# Designing a minibinder against a conifer SCP domain

The target was an SCP domain-containing protein from Pinidae, the conifers, and the sequence used may be just one domain of it. Its site comprised an exposed strand, flanking loops and adjacent helical surface.

Target sequence: MGELNLLFIVSIHVFLMSTAGWKLLGVTAAEAAMLDVTEAFLDAHNKERATLVGVPPLRWNNGIASYASRFARSQRDHDHCEMKQSGTGKYGENLLWGKGRPMTPSEAVQSWIDEKKFYDYKTNSCLQADQHCGVYTQVVWKNSTELGCALVSCDKGDITFVVCNYSPPGNIVGERPY

Starting binder sequence: MKYKTVSKDGTTIWRYLEKTPNGPFLHTLKKVRTPDGQELITRVRAPPSEEEFEKLKKEMEKQ

All structures and binding effects were evaluated by computation, and none was measured.

The 63-residue binder had four strands and a helix. Its strand 4 paired through backbone hydrogen bonds with target L95, W97 and K99. Below, residue numbers up to 63 belong to the binder and higher ones to the target. Each variant was made from the reference, the best design up to that point, and compared with it.

## The binder's sheet and the target's loops

One would expect the R15K+N22Q variant to bind about as tightly as the reference, here the starting design. R15 had hydrogen-bonded to the backbone of target A129, which the shorter lysine only brushed. Loop residue N22 had bonded to the backbone of target T88, whereas glutamine found no lasting partner. Neither bond seemed essential, and the reference stayed.

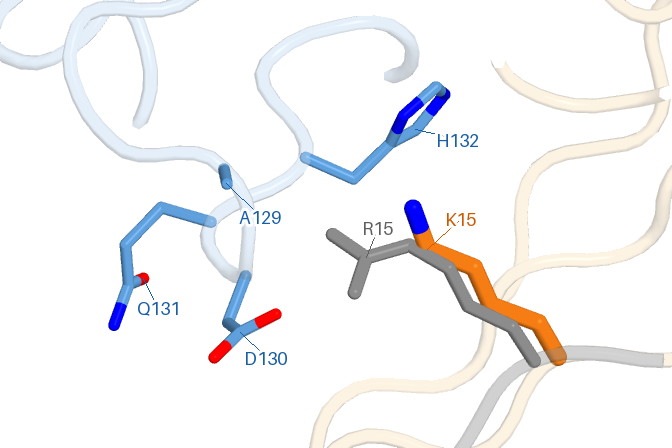
R15K near target A129, D130, Q131 and H132, with the old side chain gray, the new one orange and target residues blue. Dashes in these pictures mark polar contacts in a single prediction; only those that persist from model to model count as bonds in the text.

For I13T+R45P, the predicted result was a large loss of binding, and the variant was dropped. I13, on strand 2, had only grazed target residues 130–132, and R45, on strand 4, lay loosely against target Y91, E93 and the preceding loop. The variant could not be placed reliably on the target. Proline lacks a backbone NH and may have distorted the pairing strand, although I13T could also have contributed.

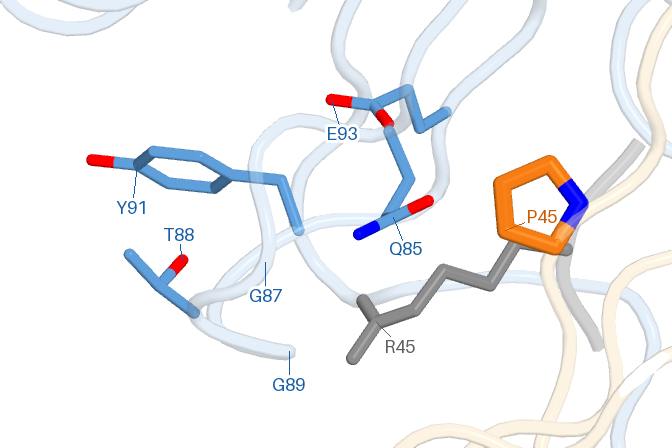
R45P near target G87, T88, G89, Y91 and E93.

With Y16I+F25Y, the binder was expected to bind about as tightly as before, so the reference stood. Y16, on strand 2, had been in faint contact with target Q85, and F25, on strand 3, had rested on target G89. Neither replacement held a persistent contact, while binder P47 gained one with target V173. The lost contacts appeared dispensable.

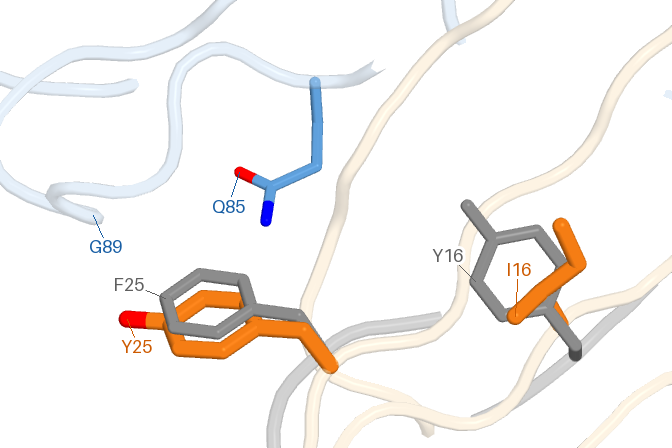
F25Y and Y16I with target Q85 and G89.

## Strand 4 and its neighbours

E18Q+R43Q was a neutral change for predicted binding and was not kept. On strand 2, Q18 loosened the contact E18 had made with target Q85. On strand 4, Q43 exchanged arginine's contact with target M83 for one with Q85, but preserved both the packing and the backbone bond with L95. Position 43 apparently did not need a positive charge.

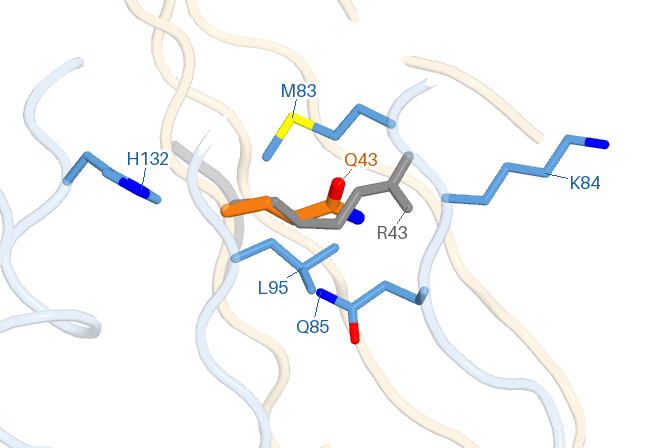
R43Q near target M83, Q85 and L95.

T28L+V44P greatly hurt computed binding and was discarded. T28, on strand 3, had lain against target H132, and V44 against target G134 and V135. No dependable bound arrangement emerged for the variant. Both mutations replaced β-branched residues, which suit strands, and proline within strand 4 was the likelier culprit, though it was not tested alone.

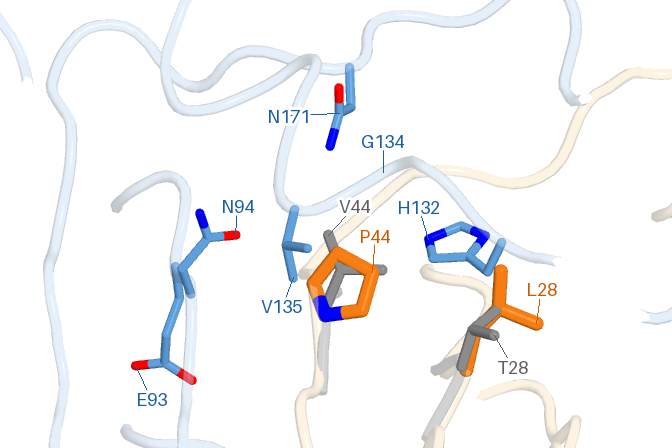
V44P and T28L near target N94, H132, G134 and V135.

One would expect L40F+S49D to bind more weakly than the reference, which was retained. On strand 4, F40 kept leucine's contact with target M103 and added L96. Loop residue 49 touched target V173 as either serine or aspartate. The contacts did not explain the loss, although a charge beside a hydrophobic valine may have been unfavorable.

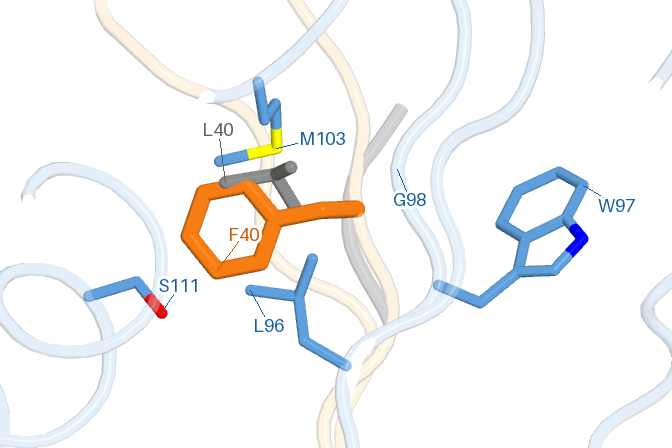
L40F near target L96, W97 and M103.

For R15K+R43E, the computed result was parity, leaving the reference unchanged. This time K15 replaced arginine's bond to target A129 with packing and a hydrogen bond at Q131. E43, like glutamine earlier, shifted from target M83 to Q85 and maintained the contacts with L95. Tolerance of a charge reversal suggested that backbone pairing and side-chain packing mattered more than charge here.

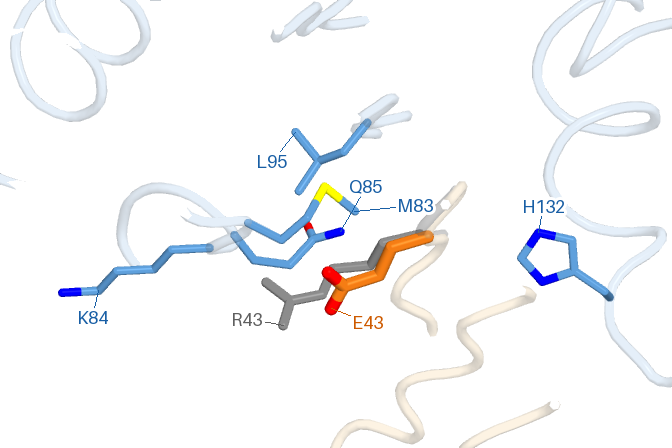
R43E near target M83, Q85 and L95.

## Around target H132 and along the paired strands

With T28I+K55L, the binder was expected to bind more tightly, and this variant became the reference. I28 lay against target H132 as threonine had, keeping the β-branch while offering the ring more nonpolar surface. Nearby, binder D9 gained a hydrogen bond to target Q131, and I13 settled against the same residue. Helix position 55 had no stable target contact before or after. Better packing at H132 was a plausible cause, but an indirect effect of leucine on the helix could not be excluded.

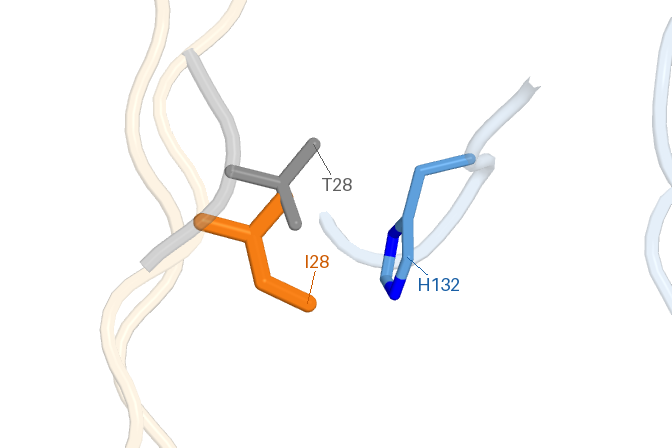
T28I beside target H132.

Q38E+I41F was a severe setback for predicted binding and was not carried forward. Loop residue Q38 had nestled against target K99, R101 and M103 and hydrogen-bonded to the R101 backbone. I41, on strand 4, had contacted target M83 and W97 and paired with the W97 backbone. The variant had no trustworthy placement. Glutamate might seem suited to basic neighbours, but unlike glutamine it cannot donate a side-chain hydrogen bond to a backbone carbonyl, which may have mattered.

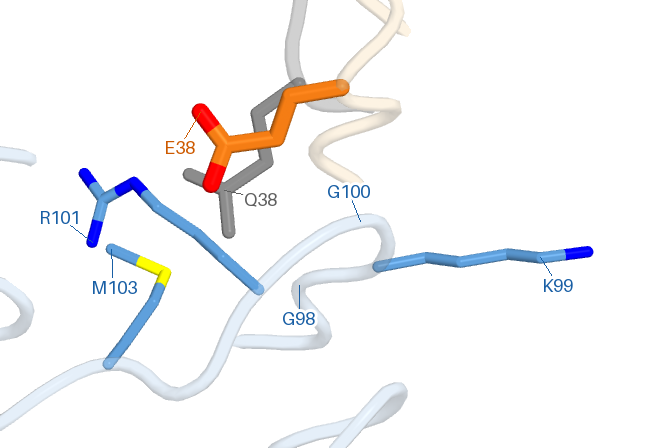
Q38E near target K99, R101 and M103.

R45H alone sharply hurt modelled binding, so the reference remained. In that reference, R45 hydrogen-bonded to the backbones of target G89 and Y91, lay against E93 and paired with its backbone. With histidine, the binding position became uncertain. A rigid ring close to the backbone may have fitted poorly where a flexible chain could bend away.

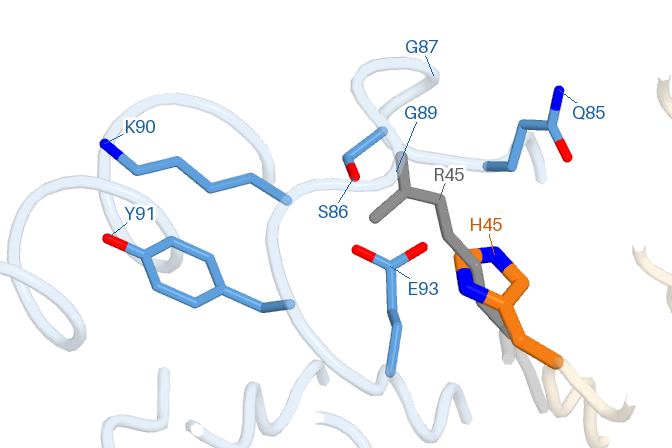
R45H near target G89, Y91 and E93.

One would expect I41F+V44T to bind more tightly, and it took over as the reference. F41 retained isoleucine's contacts with target M83 and W97, both good partners for an aromatic ring. T44 kept valine's packing against target G134 and V135, while adding hydrogen bonds to N94, N171 and the E93 backbone. Threonine has nearly valine's shape, so its hydroxyl probably satisfied these polar groups without disturbing the fit. The credit could not be divided, but the acceptance of F41 here pointed to Q38E as the earlier problem.

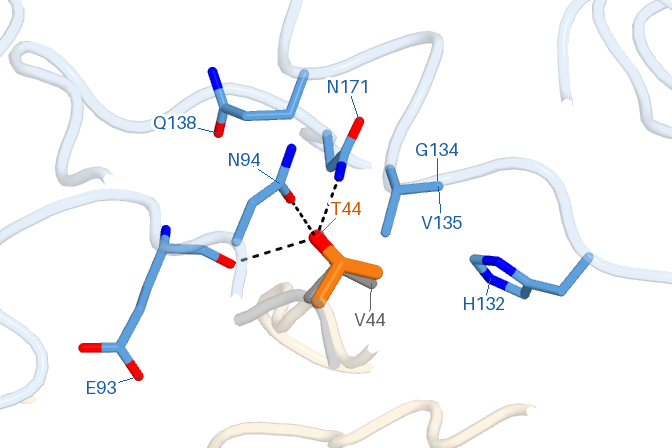
V44T near target E93, N94, G134, V135 and N171.

## The binder's loops and strand 4

For N22W+S49F, the prediction was a large loss of binding, and both loop mutations were abandoned. W22 kept asparagine's contact with target G89 and reached K90, but lost the bond to the T88 backbone. Binder T20 also lost its hold on T88. F49 only skimmed target N124, H132 and V173, whereas serine had sat against V173. Because the N22 bond had been dispensable earlier, the bulk of the new rings was the more plausible cause.

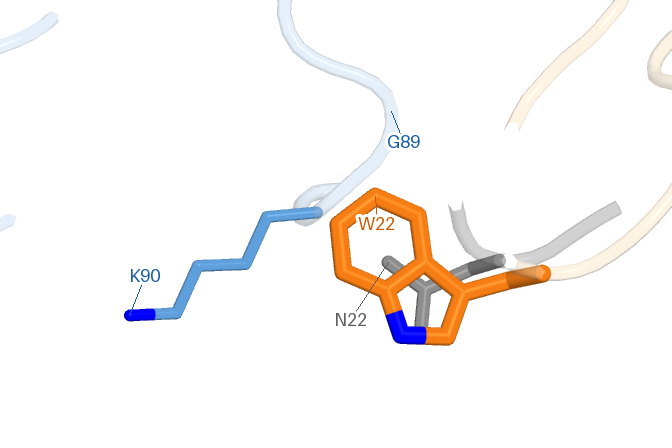
N22W near target G89 and K90, with the old binder laid onto the new pose.

With P48A, the binder was expected to bind more tightly, making this the next reference. Proline, in the loop after strand 4, had hardly touched target V173, and alanine made no lasting contact. Elsewhere, the binder's R45 backbone exchanged its bond with target E93 for one with N171, and N22 gained backbone pairing with T88. The benefit therefore seemed indirect, perhaps because a less constrained loop let neighbouring residues settle.

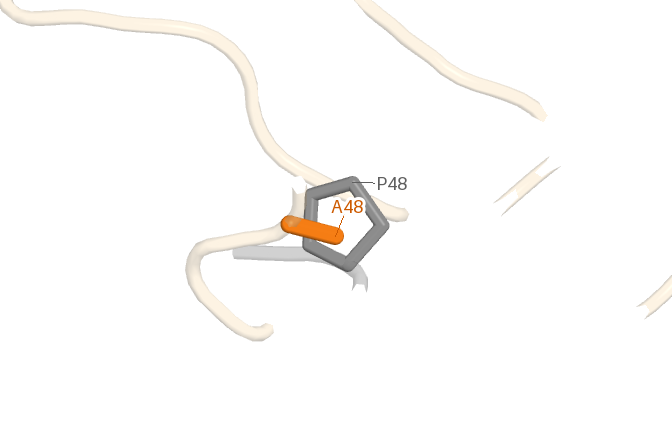
P48A, with no target residue close enough to be drawn.

K8P+R45P was a major setback for computed binding and was rejected. The backbone of loop residue K8 had hydrogen-bonded to target D130, a contact proline lost. P45 still touched target E93, but gave up arginine's salt bridge to it and the hydrogen bonds to S86, Y91 and N171. Binder T20 also came away from target T88 and G89. As with the earlier strand 4 prolines, backbone restriction was a likely cause, although the two mutations were not separated.

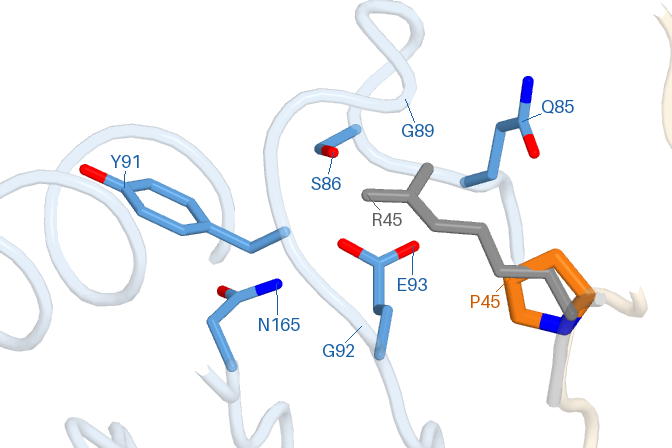
R45P near target S86, Y91 and E93.

Y3F+R45S helped predicted binding and was adopted as the reference. Position 3, on strand 1, stayed clear of the target with either ring. S45 gave up arginine's contacts, including the salt bridge, but restored backbone pairing with target E93. Binder F25 gained packing with target Y91, and L29 with M83. Arginine was thus replaceable, suggesting that histidine and proline had suffered from their shape. A small side chain may have let the strands pair more closely, though Y3F could have contributed through the fold.

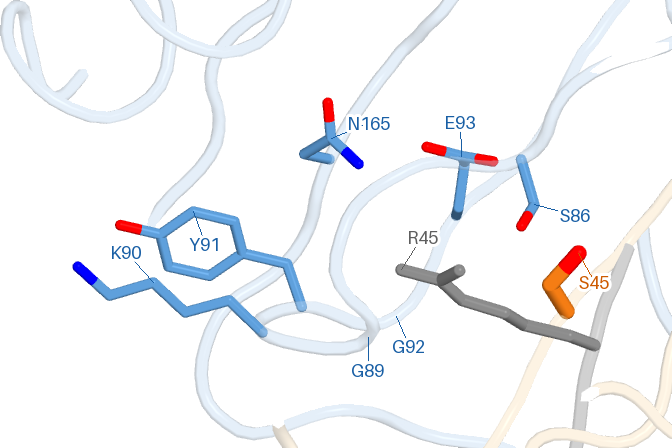
R45S near target S86, Y91, G92 and E93.

One would expect F41Q+T44I to bind more weakly, and the reference was kept. Q41 preserved the packing and backbone bond with target W97 but lost M83. I44 still contacted target G134 and V135 and reached Q138, yet could not make threonine's hydrogen bonds to E93, N94 and N171. Either loss could have accounted for the result.

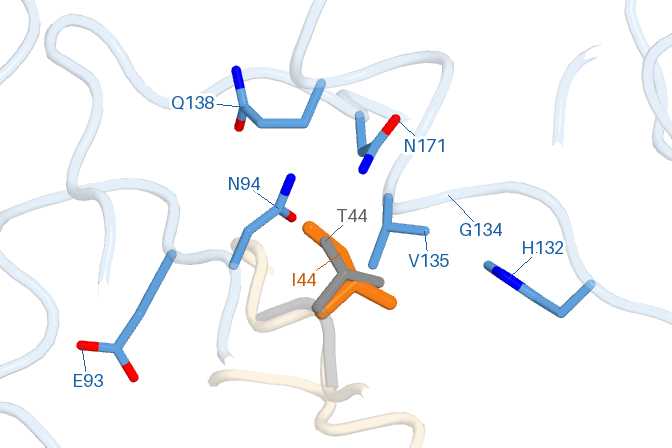
T44I near target E93, N94, G134, V135, Q138 and N171.

## What the target wants

The best design carried Y3F+T28I+I41F+V44T+R45S+P48A+K55L. It was predicted to bind far better than the starting design, with a confidently modelled interface.

Final binder sequence: MKFKTVSKDGTTIWRYLEKTPNGPFLHILKKVRTPDGQELFTRTSAPASEEEFELLKKEMEKQ

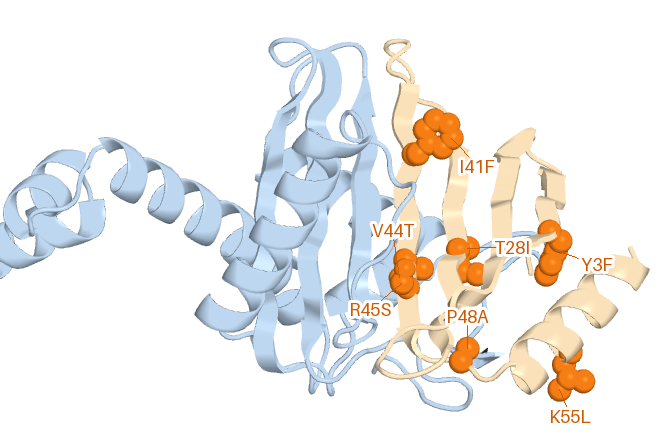
The final complex, with the target pale blue, the binder pale orange and side chains that differ from the start shown as orange spheres.

The predictions favored an unbroken strand 4, with binder residues 39, 41, 43 and 45 pairing with target K99, W97, L95 and E93. Along it, they favored a hydrophobic residue at 41 against target M83 and W97, threonine at 44 to combine packing with hydrogen bonds, and a small serine at 45. Position 43 accepted long side chains of positive, neutral or negative charge.

Around that strand, the preferred design had isoleucine at 28 against target H132, glutamine at 38 bonding to the R101 backbone, leucine at 40 against L96 and M103, and alanine at 48. It also retained salt bridges from binder K30 to target E115 and from D36 to R101, neither of which was tested by mutation.

The predictions argued against histidine at 45 and, less directly because these came in pairs, against proline in strand 4, glutamate at 38 and bulky aromatics at loop positions 22 and 49.